Client: The target is a chaperone DnaJ C-terminal domain-containing protein from Chloroflexota.

Target sequence: MTVEAPVDLYTALLGGEVAVPTPRGASLMLKIPPETQNGKSFRFRLANKGMPKLNEPNAFGDLYARIRIVLPERLSKAEQELFQQLAALRKK

Starting minibinder: SNKNERILDSAMASIAFWAHHDGGTITQAQVEDILKSAGVDPKLAKKIAKRLDEIMKANGKKFSDKVFDEMYAVFEKLYGKWLRKNGLSLDDN

Co-folded model of the target and the binder:
């Protein structure tokens, strides 16, 4: 089962903490490294109080999350200028 | 929705993510920082990180599903023991 974790651009670039939604309603706080790419998937486990069934040891314990980077909207003039500067650094 | 269970789950998810990001490996220092960030007591985080690093070393410093399961079991045992010593548990709020 795969859940999607939305991450703002700055957290993906600089690292930080991301709320990962879970099927049980409570979010997990994921600490991600700098330069995390869009679409990155990872495995995690929810604590299992009832212990796994004999034939289904990880039926509800193992989940996958996928990062979805969310870009900022409605940029200010100053933000646009800073992004232009960042873009220029990557090119001439 | 037990806070202590969320700390365990959050820390293990972060460890797995970080190891995947770093080409299948994770350092003891990275594990310790992840544990502290998730809310684990700093002294306990250092102890657990050392034990989890021993699992990495025993598996050729290669993170895998097997390593994840071994780490989860050790972390759950040590963190659960620490919680009970402090009047808490993985099952309580």
């Amino acid at each position: 089962m795969t859940v999607e974790a939305p991450v703002d651009l700055y957290t993906a670039l600089l690292g930080g903490e991301v709320a990962v939604p879970t099927p049980r309603g409570a979010s997990l706080m994921l600490k991600i490294p700098p330069e995390t790419q869009n679409g990155k998937s990872f495995r995690f486990r929810l604590a299992n109080k009832g212990m796994p069934k004999l034939n289904e040891p990880n039926a509800f314990g193992d989940l996958y999350a996928r990062i979805r980077i969310v870009l900022p909207e409605r940029l200010s003039k100053a933000e646009q200028e800073l992004f232009q500067q960042l873009a220029a650094l990557r090119k001439k | 929705s037990n806070k202590n269970e969320r700390i365990l789950d959050s820390a293990m998810a972060s460890i797995a993510f970080w190891a995947h990001h770093d080409g299948g490996t994770i350092t003891q220092a990275q594990v310790e920082d992840i544990l502290k960030s998730a809310g684990v007591d700093p002294k306990l985080a250092k102890k657990i990180a050392k034990r989890l690093d021993e699992i990495m070393k025993a598996n050729g410093k290669k993170f895998s599903d097997k390593v994840f399961d071994e780490m989860y079991a050790v972390f759950e045992k040590l963190y659960g023991k620490w919680l009970r010593k402090n009047g808490l548990s993985l099952d309580d709020n």

Consultant: All structures and binding outcomes here are computational estimates, and none has been measured.

Client: Does Y72E improve complementarity with the target?

Consultant: No, predicted binding is about unchanged. In the binder's fourth helix, Tyr72 lies against target Arg45, whereas Glu72 forms a salt bridge with target Lys53. The new bridge may offset the lost packing. The starting design remains the incumbent.

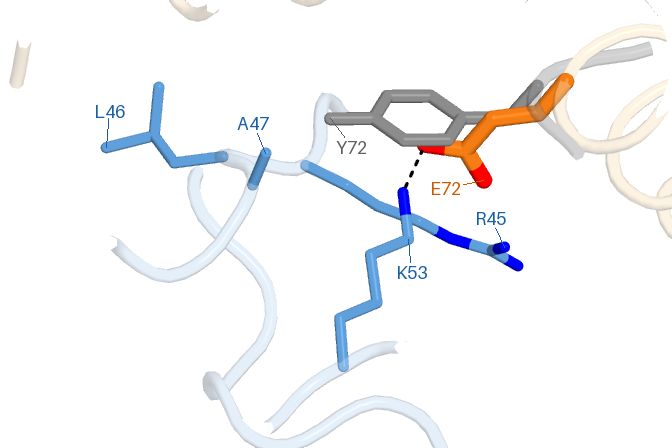
Y72E near target Arg45 and Lys53, with the old side chain gray, the new one orange and target residues blue. Throughout, dashed lines are the polar contacts of just the one model drawn; the description keeps to bonds found in a majority of the models.

Client: What's the verdict on D9A/F17R?

Consultant: Unfavourable, with far weaker predicted binding. Both sit in the first helix, where Asp9 hydrogen-bonds to the backbone of target Ala47 and Phe17 nestles among target Leu30, Ile32, Pro33, Phe42 and Ile67. The variant has no reliable pose. Burying a charge in that greasy patch is plausibly costly, but either edit could be responsible.

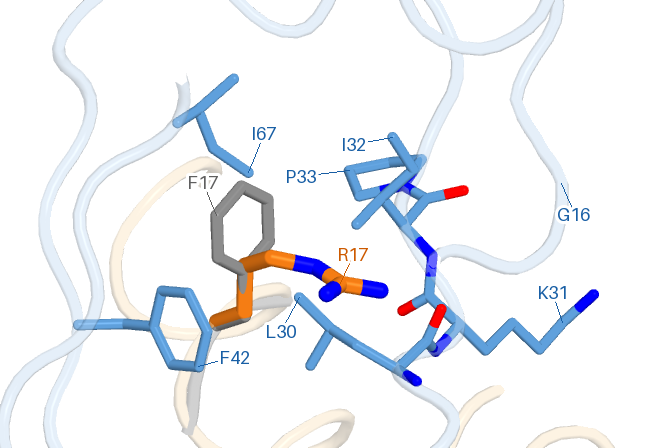
F17R overlaid on the earlier design's pose, near target Leu30, Ile32 and Phe42.

Client: What is the expected affinity change for D9E/D22N?

Consultant: A predicted increase, making this the incumbent. Glu9 keeps the hydrogen bond to target Ala47 and adds a salt bridge with target Arg24, presumably through its longer reach. Binder position 22 makes no steady contact either way, though its contribution cannot be separated out.

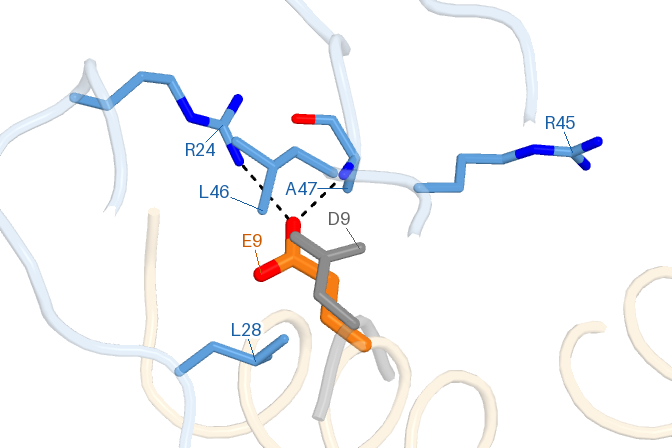
D9E beside target Arg24, Leu46 and Ala47.

Client: If the incumbent acquires N4Y, which way would binding move?

Consultant: Probably nowhere; the prediction stays flat. Neither asparagine nor tyrosine at this first-helix position holds a contact with the target, so the edit is dropped.

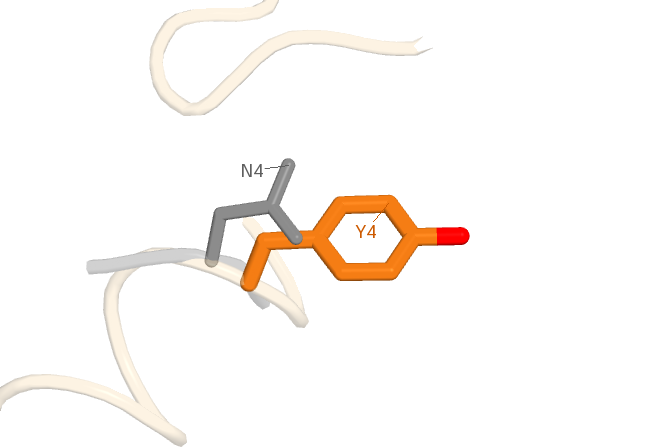
N4Y, with no target residue close enough to draw.

Client: Can H21W/D69G out-bind the incumbent?

Consultant: No, it is predicted to fall short. Binder Trp21 spreads across target Pro33, Thr36, Lys40 and Phe42 but lacks His21's hydrogen bond to the backbone of target Pro34. In the fourth helix, Gly69 gives up Asp69's salt bridge to target Arg45. The extra packing apparently cannot repay these combined losses.

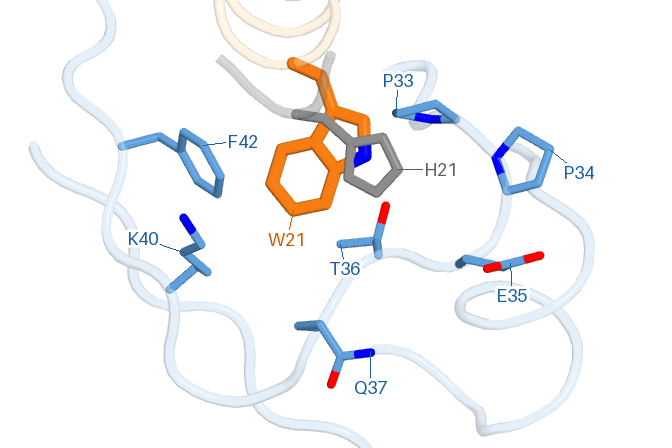
H21W among target Pro33, Pro34, Thr36 and Phe42.

Client: Were the binder to carry S10L/F68Y, how would it fare?

Consultant: Likely far worse than the incumbent, by prediction. Binder Tyr68 gains a hydrogen bond to the backbone of target Arg45. However, Leu10 trades Ser10's bond to the target's Met29 backbone for packing on Leu30, and binder Ser14 loses its bond to target Lys31. A bulkier residue may push the first helix off that strand, though neither edit is isolated.

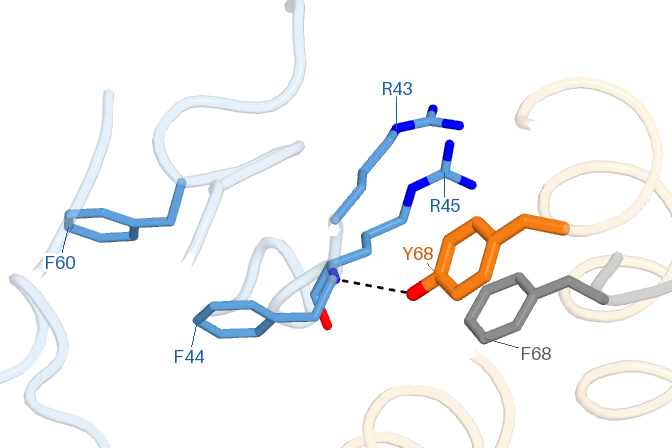
F68Y beside target Arg43, Phe44 and Arg45.

Client: Does E5D/F17M/F68M/Y72K improve the fit?

Consultant: No, predicted binding worsens greatly, and no dependable pose emerges. In the incumbent, Glu5 touches target Ala47, Phe17 fills the hydrophobic patch, and Phe68 and Tyr72 flank target Arg45. Losing those rings and placing lysine near arginine could both hurt, but the blame cannot be divided.

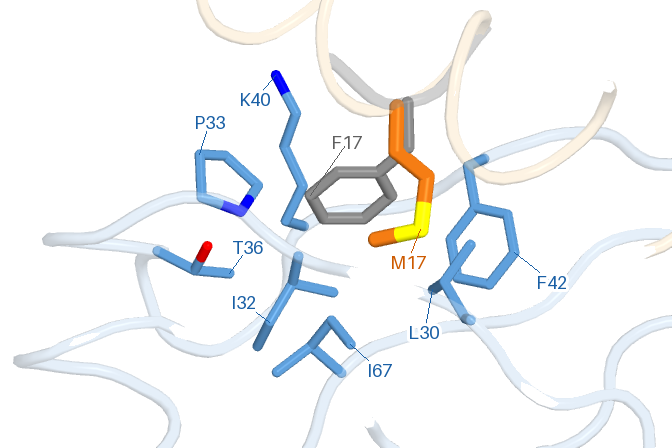
F17M overlaid on the earlier design's pose, near target Leu30, Ile32 and Phe42.

Client: What's the verdict on W18Y/I34T/F68L/E76D?

Consultant: Strongly unfavourable in the prediction. Binder Tyr18 loses Trp18's hydrogen bond to the backbone of target Lys31 and its packing on target Ile32. Leu68 only grazes target Arg43, whereas Phe68 rests on Arg45. Binder positions 34 and 76 have little or no contact before or after.

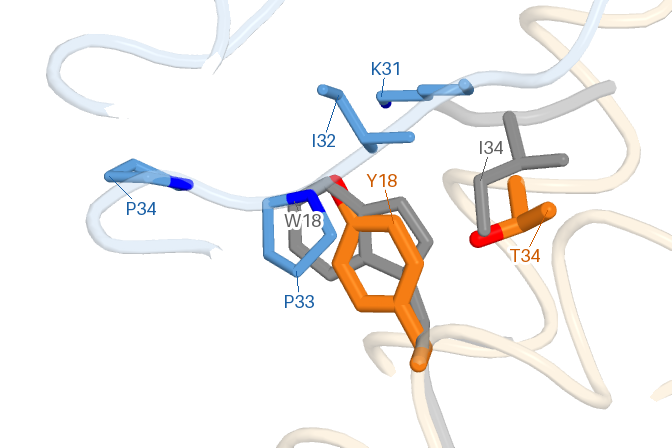
W18Y and I34T near target Lys31, Ile32 and Pro33.

Client: What affinity change is expected from W18Y alone?

Consultant: A predicted decrease. Tyrosine still lies along target Lys31, Ile32 and Pro33, but the backbone hydrogen bond is gone, suggesting that tryptophan's ring NH matters. The drop is smaller than in the previous variant, so the other edits there probably add to the damage.

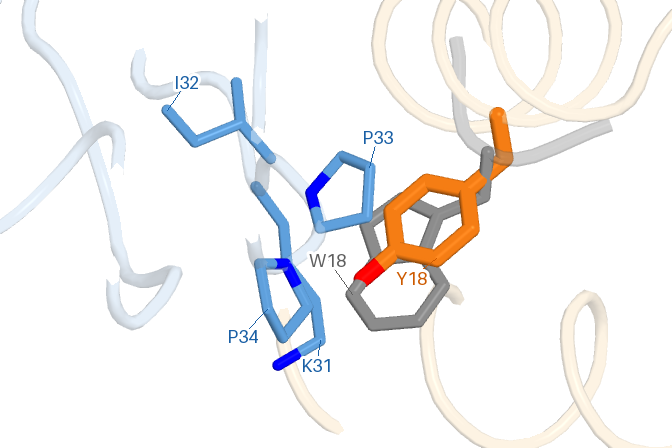
W18Y against target Lys31, Ile32 and Pro33.

Client: Suppose the incumbent acquires D91E. Which direction does binding go?

Consultant: It is predicted to stay level. In the binder's tail, Asp91 forms a salt bridge with target Lys49, while Glu91 simply leans against it. That bridge seems dispensable, and the incumbent stands.

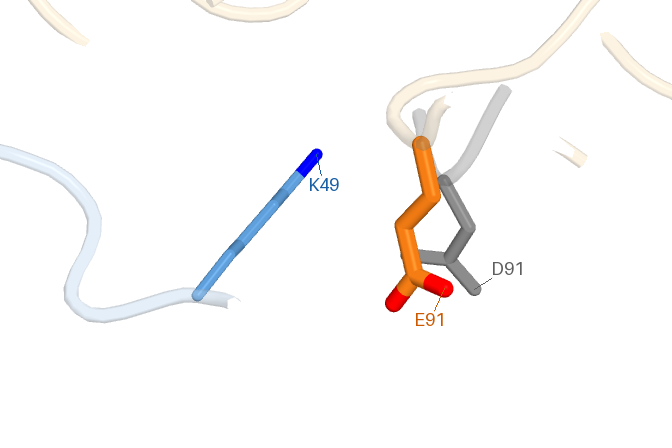
D91E beside target Lys49.

Client: Can F17L out-bind the incumbent?

Consultant: Yes, it is predicted to, and it becomes the incumbent. Leu17 keeps target Leu30, Ile32, Pro33 and Phe42 while releasing Thr36, Lys40 and Ile67. Meanwhile, binder Ala13 and Phe68 gain contact with target Phe44, and binder Trp18 with target Pro34. The smaller hydrophobic side chain may let its neighbours settle closer.

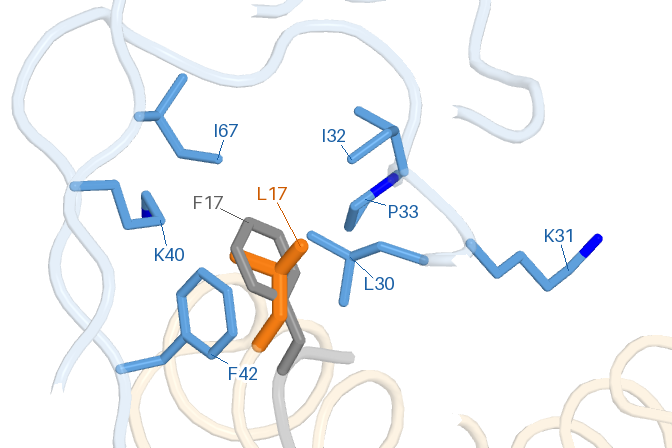
F17L among target Leu30, Ile32, Pro33 and Phe42.

Client: How would a binder carrying E5W fare?

Consultant: Likely on par with the incumbent, as modelled. Glu5 touches target Ala47 and Lys49, while Trp5 touches only Ala47. The large ring seems to find nothing more to grip and is not kept.

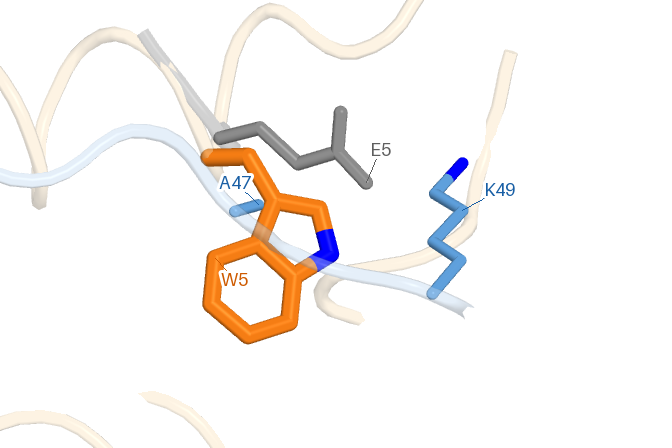
E5W near target Ala47 and Lys49.

Client: Does E9Y improve complementarity?

Consultant: No, predicted binding worsens. Tyr9 loses Glu9's hydrogen bond to target Ala47 and only brushes the surrounding residues, while binder Leu17 slips off target Leu30. The ring appears a poor substitute for a carboxylate that can accept the backbone's hydrogen bond.

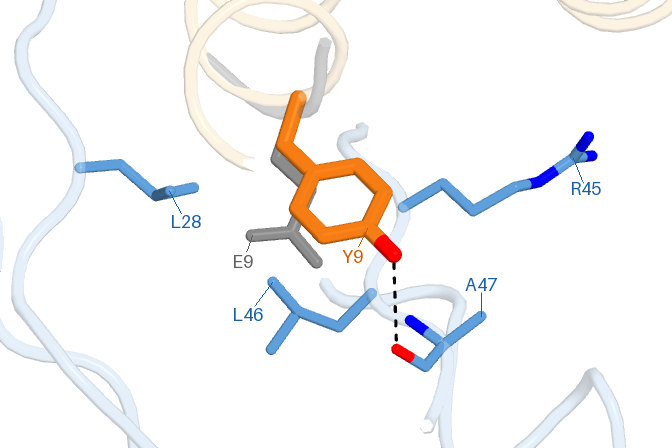
E9Y near target Leu28, Leu46 and Ala47.

Client: And the verdict on H20Y?

Consultant: Neutral, with predicted binding essentially unchanged. In the first helix, His20 skims target Lys40 and Ser41, whereas Tyr20 rests on target Phe42. The added contact brings no evident benefit, so histidine stays.

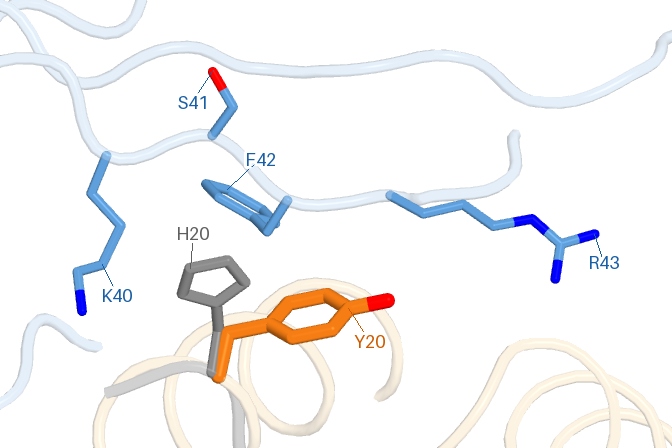
H20Y near target Lys40, Ser41 and Phe42.

Client: What is the expected affinity change for L17R/A73T/D91E/N93H?

Consultant: A large predicted decrease, with no credible pose. Binder Ala73, Asp91 and Asn93 have little or no target contact in the incumbent, while Leu17 sits in the hydrophobic patch. Arg17 is therefore the main suspect, as it also appears in D9A/F17R, though it is never tested alone.

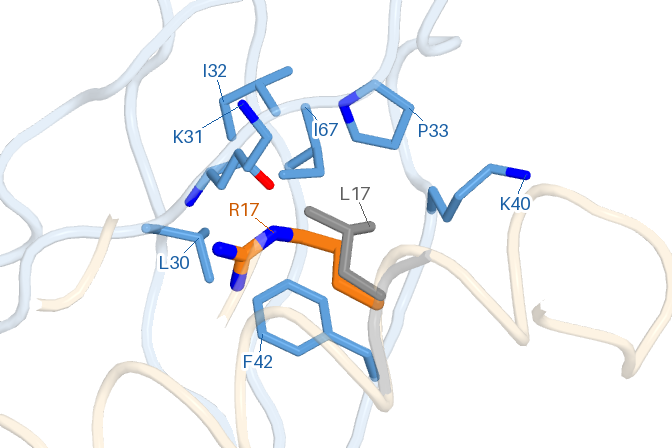
L17R overlaid on the earlier design's pose, near target Leu30, Ile32 and Phe42.

Client: If the incumbent acquires N4Y/G24L/I48L/F63Y, where does binding move?

Consultant: Upward, according to the prediction, so this becomes the incumbent. Binder positions 24 and 63 lie in loops and 48 in the third helix. None of the edited residues steadily touches the target before or after, so contacts do not explain the gain. N4Y alone was neutral on an earlier incumbent.

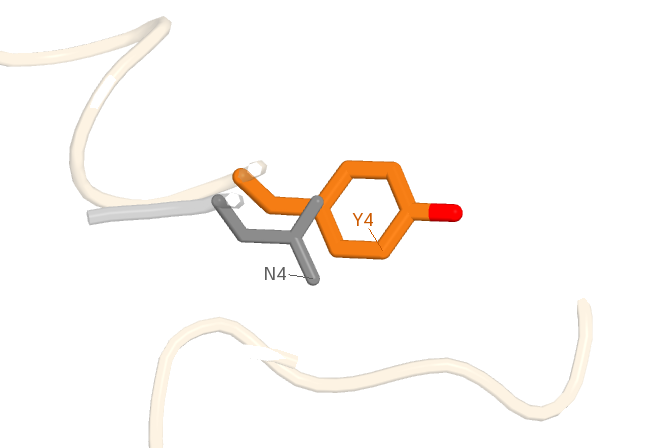
N4Y, with no target residue near enough to show.

Client: Can E5I/E9V/A16R/I34V out-bind the incumbent?

Consultant: No, it is predicted to fall far short and has no trustworthy pose. Val9 cannot reproduce Glu9's polar bonds to target Arg24 and Ala47, and Arg16 may crowd target Phe42, where Ala16 fits. Binder Glu5's contacts with target Ala47 and Lys49 are also at stake, while Ile34 scarcely reaches the target. No single cause is isolated.

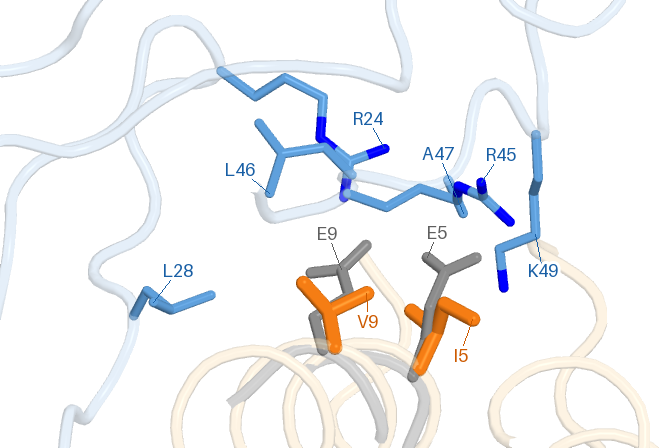
E9V and E5I overlaid on the earlier design's pose, near target Arg24, Ala47 and Lys49.

Client: Which design is best overall?

Consultant: The one carrying N4Y/D9E/F17L/D22N/G24L/I48L/F63Y. It has a confidently modelled interface and is predicted to bind far better than the start.

Final sequence: SNKYERILESAMASIALWAHHNGLTITQAQVEDILKSAGVDPKLAKKLAKRLDEIMKANGKKYSDKVFDEMYAVFEKLYGKWLRKNGLSLDDN

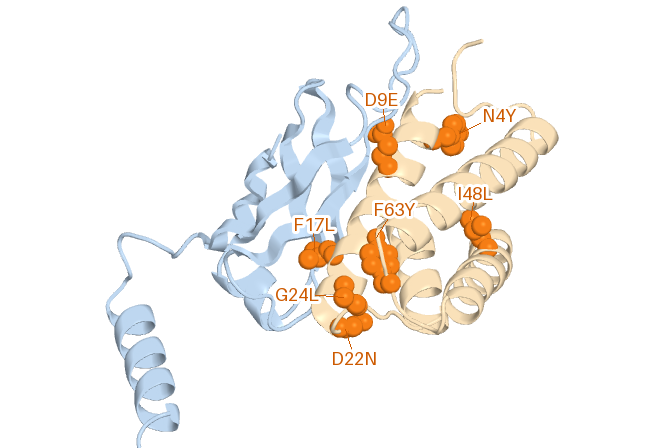
The final complex, with the target pale blue, the binder pale orange and side chains that differ from the start as orange spheres.

Client: What does this target want from a binder?

Consultant: The predictions favour a first helix that combines hydrophobic packing with hydrogen bonds to the target's backbone. At binder position 17, leucine suits the patch around target Leu30, Ile32 and Phe42 better than phenylalanine. Position 9 favours an acid, with glutamate reaching target Arg24 and Ala47, and position 18 favours tryptophan, bonded to target Lys31. Binder Ser10, Ser14 and His21 supply further backbone bonds, while in the fourth helix Asp65, Phe68 and Asp69 meet target Arg43 and Arg45 with negative charge and an aromatic face. The evidence for keeping these is less direct.

Binder positions 4, 5, 20, 72 and 91 tolerate the single edits tried. The predictions argue against tyrosine at 9 or 18 and, from combined edits only, against arginine at 17, bulk at 10 or 16, and giving up backbone hydrogen bonds for extra packing.